Designing a minibinder for an OsmC family peroxiredoxin

The target is an OsmC family peroxiredoxin from Alphaproteobacteria.

Target sequence: MTKSNDDGAPRPQALVAGDLDDAGALNGRAGASEFSIGGGRAAGANPYELLSASLAACTAMTIRFQARRRKFPLSHVEVAVSYHHGGDGGRDSFERSITLEGNLGDDERAQLMQAANMCPVGRTLGLSADIRTNDNVSGGPAASYDDDLSELSIPNIDPD

Starting binder sequence: SRERERRRRERRERRARMSKAELQELLKEIARRYLTDPNEIAQMDAVIDNMTEKELDEDAEFAEDLLDEGAPNDATFFFQFLIVEYTQ

This is the structural model for those sequences.
């Protein structure tokens, strides 16, 4: 079933929101899951932890799908991901550590490890993606308050 | 469960009577329940058009099992995984 807004537009996969003066964490949603980011509470996840969790989840799900699809006797999978910032001139990197448990032969184990390389999130992280930004401005008097004033308020070359 | 196994058997028997073209359309219909991105839909259509009968049998069986389990997030991700597998 496709999830859509009232106007037929697809709902965003994730939303993170919070007030400026909120001493708590930002409140996040990914699909049906809720989580916290930052704040004064006991540690909410940071964005790089969420990114690493996404890669770990994608990898584990892909391995589980392959095992079910091929009927390999996988009983347990663990994926640990570490993210490393690149130094000067270096690329950022992810390191995955995968544990496969079950009565698996060498060929079955090799096929499950190869499935990790078919993870869609891993493919996305390995490619450049477009990030497009829109200002989601609500209508009403404040939002349409004097577009000429807004243009005059736009910094020009000599604001200082 | 006994009801779930009966439904799985019935689906397998129905698929066994389908032509390759019918299996392709079945898998495309299931995929369209979960994929909403037009690019993913087009990629999935192309992948399915080029599947062998063995691939169709396996993936249609798995897709119908996911549909019967009522796991829409898993089903969406499965089709996204298939796109990567067949296009890498």
């Amino acid at each position: 079933m496709t999830k859509s807004n009232d106007d037929g537009a697809p709902r965003p996969q994730a939303l993170v929101a919070g007030d400026l003066d909120d001493a708590g964490a930002l409140n996040g949603r990914a699909g049906a899951s809720e989580f916290s980011i930052g704040g004064g509470r006991a540690a909410g996840a940071n964005p790089y932890e969420l990114l690493s969790a996404s890669l770990a989840a994608c990898t584990a799900m892909t391995i589980r799908f392959q095992a079910r699809r091929r009927k390999f006797p996988l009983s347990h999978v663990e994926v640990a991901v570490s993210y490393h910032h690149g130094g000067d001139g270096g690329r950022d990197s992810f390191e995955r550590s995968i544990t496969l448990e079950g009565n698996l032969g060498d060929d079955e184990r090799a096929q499950l490890m190869q499935a990790a390389n078919m993870c869609p999130v891993g493919r996305t992280l390995g490619l450049s993606a477009d990030i497009r930004t829109n200002d989601n401005v609500s209508g009403g008097p404040a939002a349409s308050y004097d577009d000429d004033l807004s243009e005059l308020s736009i910094p020009n070359i000599d604001p200082d | 469960s006994r009801e779930r196994e009966r439904r799985r058997r019935e689906r397998r028997e129905r698929r066994a009577r389908m032509s390759k073209a019918e299996l392709q359309e079945l898998l495309k219909e299931i995929a369209r329940r979960y994929l909403t991105d037009p690019n993913e839909i087009a990629q999935m259509d192309a992948v399915i058009d080029n599947m062998t009968e063995k691939e169709l049998d396996e993936d249609a069986e798995f897709a119908e099992d996911l549909l019967d389990e009522g796991a829409p997030n898993d089903a969406t991700f499965f089709f996204q995984f298939l796109i990567v597998e067949y296009t890498q």

All structures here are computed, and the effect of each mutation is inferred from those predictions rather than measured.

What does E61D do in the binder's fourth helix? It is expected to leave affinity about the same. E61 only grazes the target's K71, whereas the shorter aspartate forms a salt bridge with it. The new charge pair brings no evident benefit, and the starting design remains the incumbent, the best design so far.

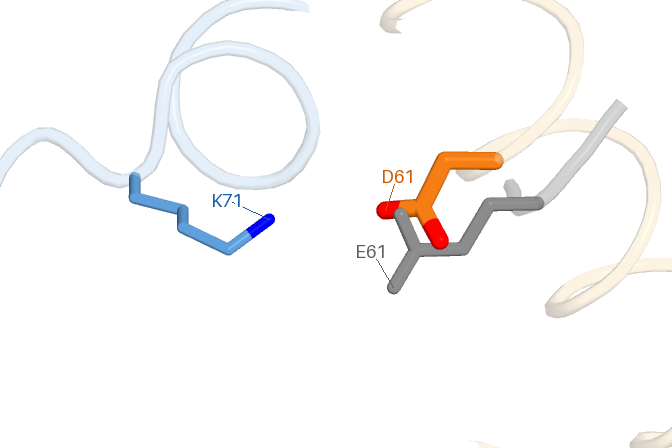
E61D is shown beside the target's K71, with the old side chain gray, the new one orange and target residues blue. Only one of the repeated predictions is pictured each time, with dashes for its possible hydrogen bonds; the text goes by what most predictions agree on, which may be fewer bonds.

How does the binder respond to R33W, in its second helix? Predicted affinity hardly moves. R33 makes a backbone-to-backbone hydrogen bond with the target's M1, which tryptophan merely brushes. That bond to the tip of the target chain seems dispensable. The mutation is set aside.

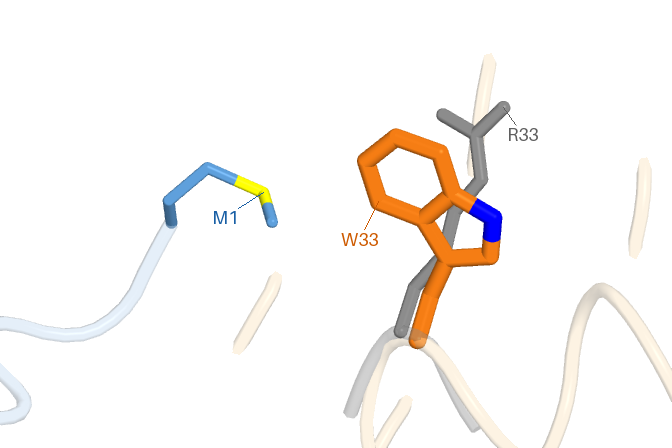
R33W is shown with the target's M1.

What if R33N, E69K and D74L come together? This mutant is expected to reduce affinity and is dropped. N33 loses the hydrogen bond to the target's M1, while L74, in the fifth helix, rests against the target's F65 as the aspartate did. In the fourth helix, K69 replaces a salt bridge to the target's R68 with a nearby positive charge. Repulsion is a plausible cause, though no mutation is tested alone.

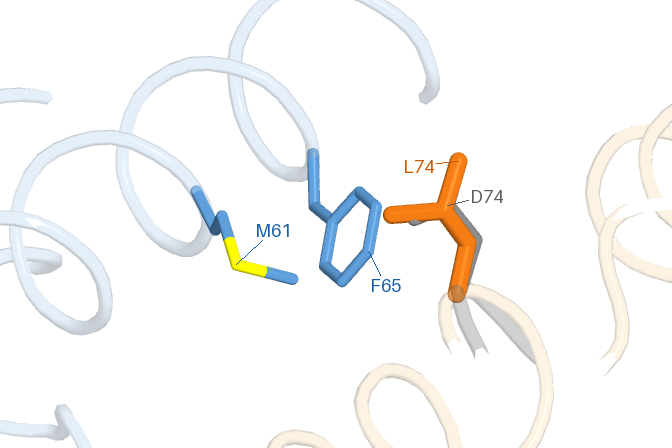
D74L is shown with the target's M61 and F65.

How does E69L fare when paired with F78M, in the fifth helix? The pair is expected to reduce affinity, so the incumbent stays. Leucine gives up the salt bridge to the target's R68, and methionine only skims the target's F65, against which F78 sat firmly. The binder's Y86 gains a hydrogen bond to the target's R69, apparently too little compensation. Either loss could be responsible.

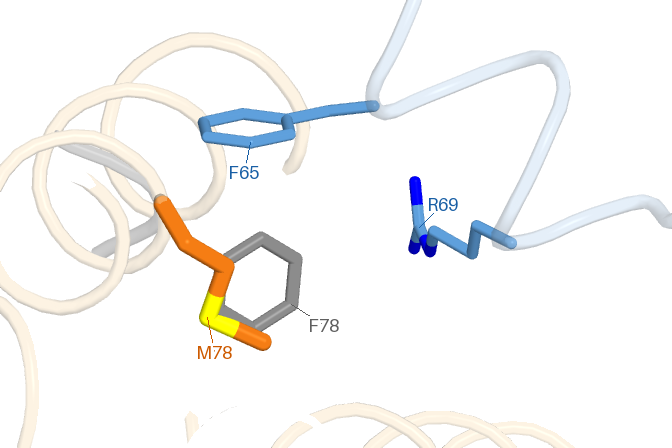
F78M is shown with the target's F65 and R69.

What comes of V84L, further along the fifth helix? No real change in affinity is expected, and valine stays. Both side chains lie against the target's M118, P120 and R123. Around them, the binder's E61, E85 and Y86 gain polar contacts, while E85 leaves the target's M118 and T87 loses its hydrogen bond to the target's R123. These shifts may cancel out.

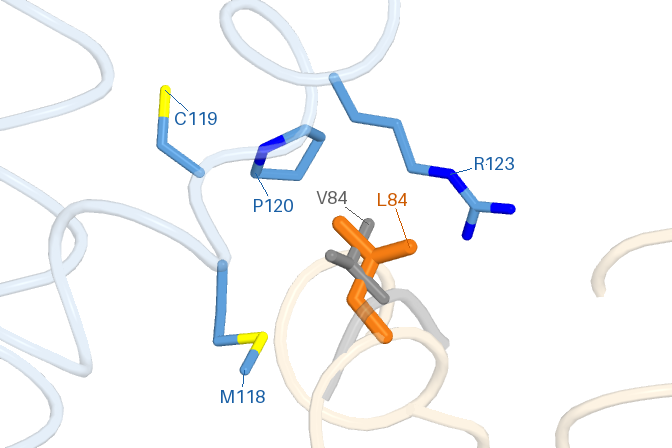
V84L is shown with the target's M118, C119, P120 and R123.

Do Y34W, L66M and E69A make a difference together? They are expected to leave affinity much as it is, and none is kept. The binder loses Y34's faint touch on the target's M1, L66's on the target's R68, and E69's salt bridge to that arginine. Meanwhile its F81 gains contact with the target's F65 and P120. The salt bridge therefore looks expendable, at least here, and its loss may not fully explain the earlier setbacks.

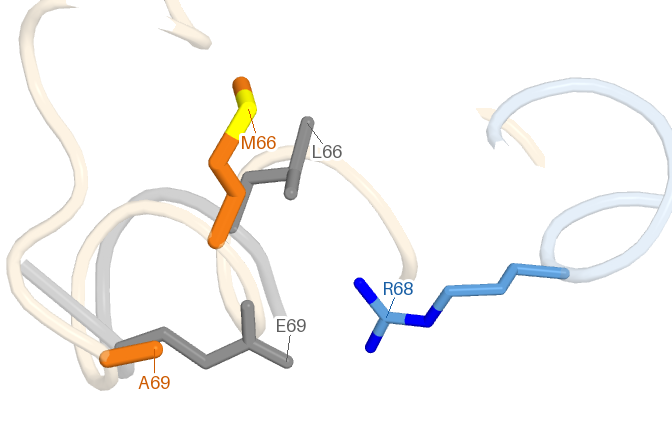
E69A and L66M are shown with the target's R68.

What happens with F81I and E85D, a turn apart in the fifth helix? Expected affinity holds steady, as does the incumbent. Isoleucine keeps phenylalanine's contacts with the target's T62 and M118 and adds F65 and P120. The shorter D85 still meets the target's M118 and pairs with R69, but no longer with R70. This largely nonpolar patch appears not to require an aromatic ring at binder position 81.

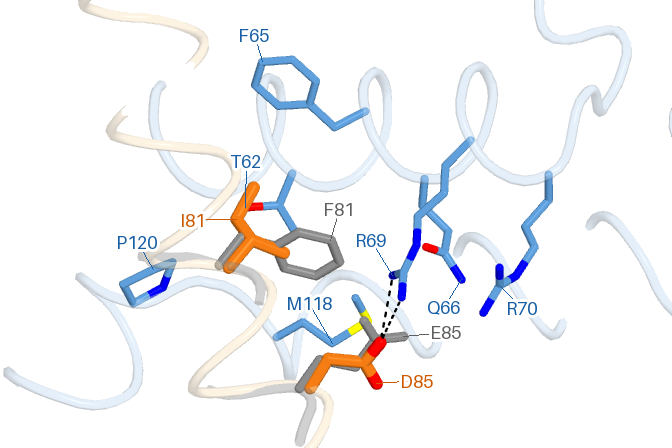
F81I and E85D are shown with the target's T62, F65, Q66, R69, R70, M118 and P120.

Where do R33K, T36L and F78Y leave the binder? Its predicted affinity is about level, and the mutant is passed over. K33 and the loop residue L36 let go of the target's M1 and T2, again suggesting that this end of the target matters little. Y78 preserves an aromatic contact with the target's F65 and also reaches R69, so there seems to be room for its hydroxyl.

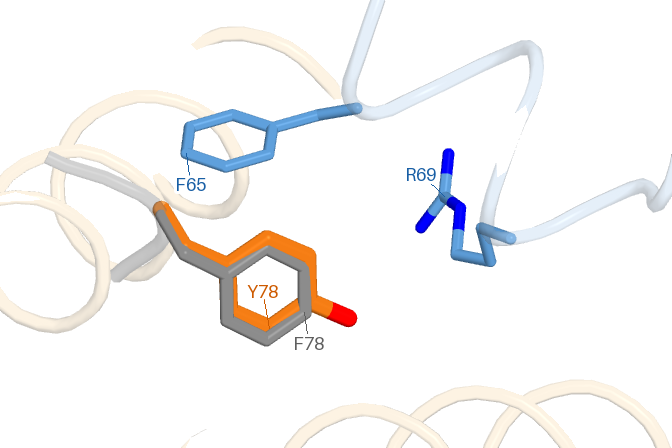
F78Y is shown with the target's F65 and R69.

What about F81L alone? It is expected to have little effect on affinity and is not adopted. Like isoleucine, leucine adds the target's F65 and P120 to the existing contacts with T62 and M118. The binder's Q88 settles against that methionine, while E85 loses its salt bridge to the target's R70. Touching more residues does not necessarily improve a design.

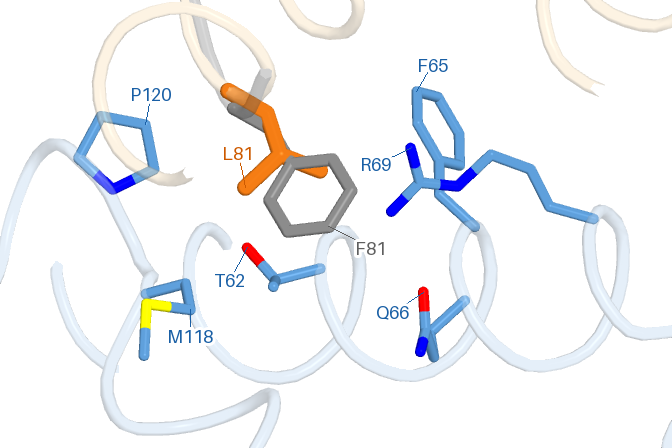
F81L is shown with the target's T62, F65, Q66, R69, M118 and P120.

What is the effect of combining Y34H, E58A and L66M? Affinity is predicted to stay roughly the same, leaving the incumbent in place. H34 loses a glancing contact with the target's M1, and M66 brushes the target's F65 instead of R68. In the fourth helix, alanine removes E58's salt bridge to the target's R70. That pairing may be worth little, or new contacts from the binder's Q80 and F81 to the target's P120 may offset its loss.

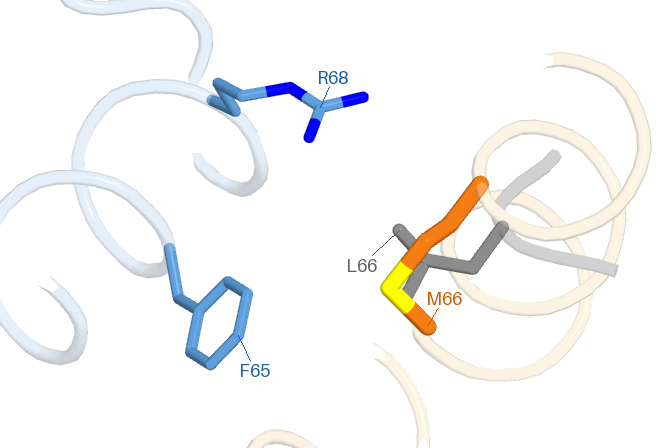
L66M is shown with the target's F65 and R68.

How do D74E and L82E play out in the fifth helix? No appreciable shift in affinity is expected, and neither is retained. E74 leans on the target's F65 as D74 did. E82 turns leucine's marginal contact with the target's R69 into a salt bridge, but the binder's E85 loses its own with the target's R70. Redistributing charge pairs around these arginines seems to achieve little.

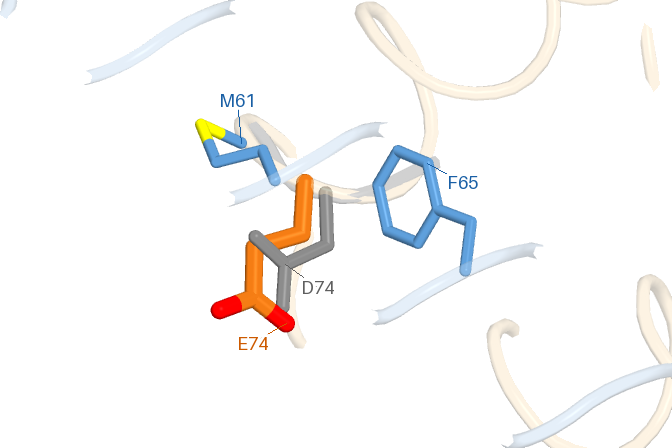
D74E is shown with the target's M61 and F65.

What does F77L do in the same helix? It is expected to enhance affinity, and this mutant becomes the incumbent. Leucine nestles against the same target residues as phenylalanine: C58, M61, F65 and P120. Elsewhere the binder's Q80 reaches the target's P120, F81 reaches A115 and E61 pairs with K71, while E85 parts from the target's R70. A smaller hydrophobic side chain may fit this nonpolar site more comfortably and let the helix settle.

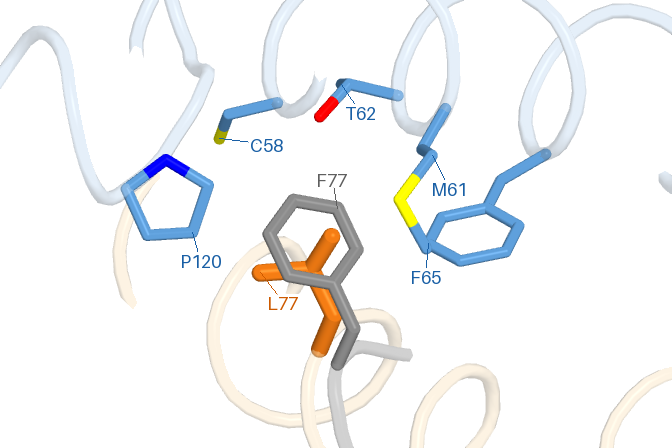
F77L is shown with the target's C58, M61, T62, F65 and P120.

With L77 in place, what follows from D59N and F62V in the fourth helix? Together they are expected to enhance affinity, and both are carried forward. N59 holds the target's R69 by a hydrogen bond instead of a salt bridge. F62 spanned the target's F65, R68 and R69, whereas valine meets only R69. The binder's E58 now rests against that arginine and its F81 against the target's F65, although its K54 comes near the like-charged R70 of the target. Removing a bulky ring may allow a closer fit, but the credit cannot be divided between the mutations.

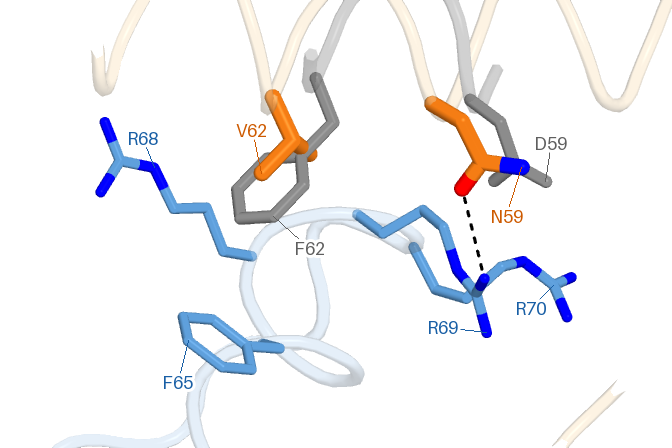
F62V and D59N are shown with the target's F65, R68, R69 and R70.

How does this incumbent take N59Q together with V84L? The mutant is expected to reduce affinity sharply and is discarded. Q59 still hydrogen bonds to the target's R69. L84 keeps the target's M118 and R123 but loses P120, and the binder's T87 loses its hydrogen bond to R123. V84L was tolerated earlier, when it also cost that bond but retained P120. Leucine may suit the altered interface less well, or the longer glutamine may be at fault; the contacts do not settle it.

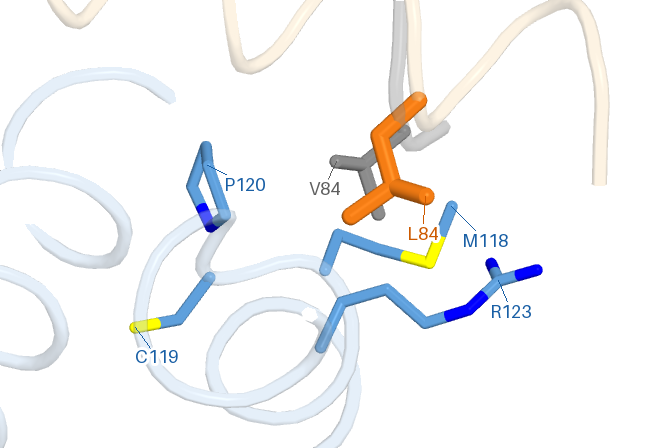
V84L is shown with the target's M118, C119, P120 and R123.

What results from K54E, in the fourth helix, combined with D74E? Expected affinity is essentially unchanged, and the incumbent stands. E54 removes the positive charge near the target's R70 without forming a lasting contact. D74 lies against the target's M61 and F65 in this incumbent, while E74 keeps only M61. The repulsion may have been mild, or its relief balanced by the lost contact.

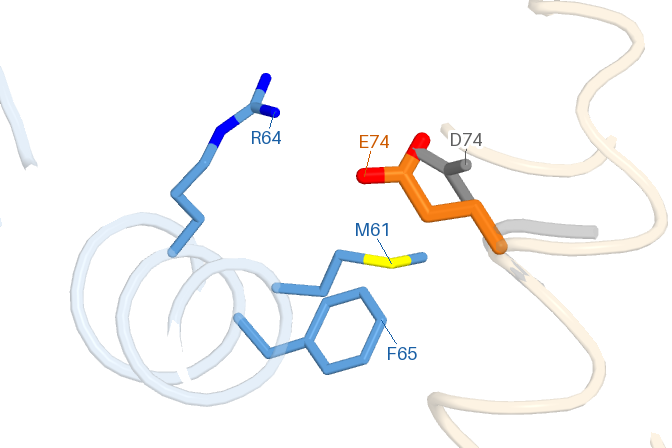
D74E is shown with the target's M61, R64 and F65.

What do Q43E, L67E and F81M do together? They are expected to enhance affinity, and all are kept. Binder positions 43 and 67, in the third and fourth helices, have no persistent target contact before or after. M81 retains F81's contacts with the target's T62, F65, M118 and P120 but leaves R69, and the binder's L66 now lies against the target's F65. Flexible methionine may mold itself to this patch, though the added negative charges could also help indirectly near such an arginine-rich surface.

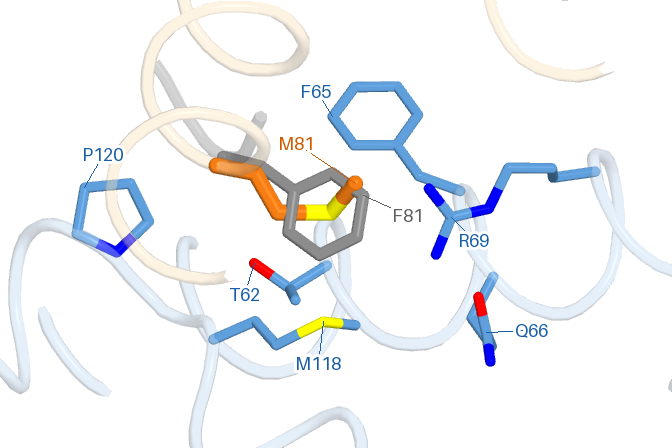
F81M is shown with the target's T62, F65, Q66, R69, M118 and P120.

This mutant is the best overall, carrying Q43E, D59N, F62V, L67E, F77L and F81M. Its interface is modelled with confidence, and its expected affinity is far above that of the starting design.

Final binder sequence: SRERERRRRERRERRARMSKAELQELLKEIARRYLTDPNEIAEMDAVIDNMTEKELDENAEVAEDLEDEGAPNDATLFFQMLIVEYTQ

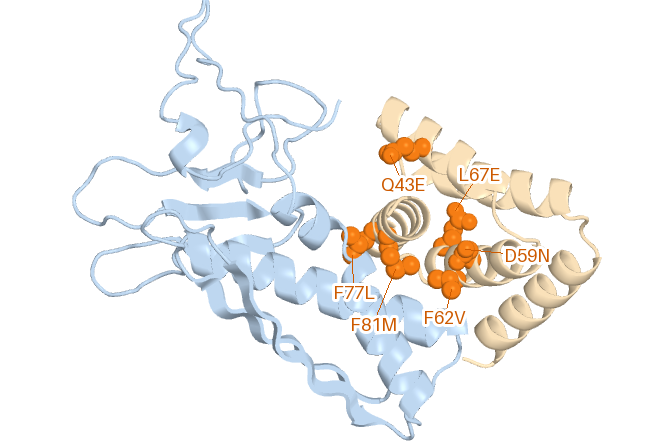
The final complex is shown with the target pale blue, the binder pale orange and side chains that differ from the start as orange spheres.

What, then, does this target want? The predictions favor moderately sized hydrophobic side chains along the binder's fifth helix, covering the target's C58, M61, T62, F65, M118 and P120. Leucine at binder position 77 has the clearest support, since it helps on its own. Methionine at 81 belongs to a successful combination, and valine is the safer choice at 84, with T87 nearby hydrogen bonding to the target's R123. An aromatic ring at binder position 78, against the target's F65, seems worth keeping.

Along the fourth helix, the predictions favor asparagine at 59 together with a small hydrophobic residue at 62, both meeting the target's R69. The binder's E61, E69 and E85 complement the target's K71, R68 and R69, respectively, but extra salt bridges bring no clear gain, and contacts with the target's M1 and T2 appear optional. The combinations to avoid are those that put a positive charge beside the target's R68, give up both the glutamate at binder position 69 and the ring at 78, or lengthen binder residues 59 and 84 together.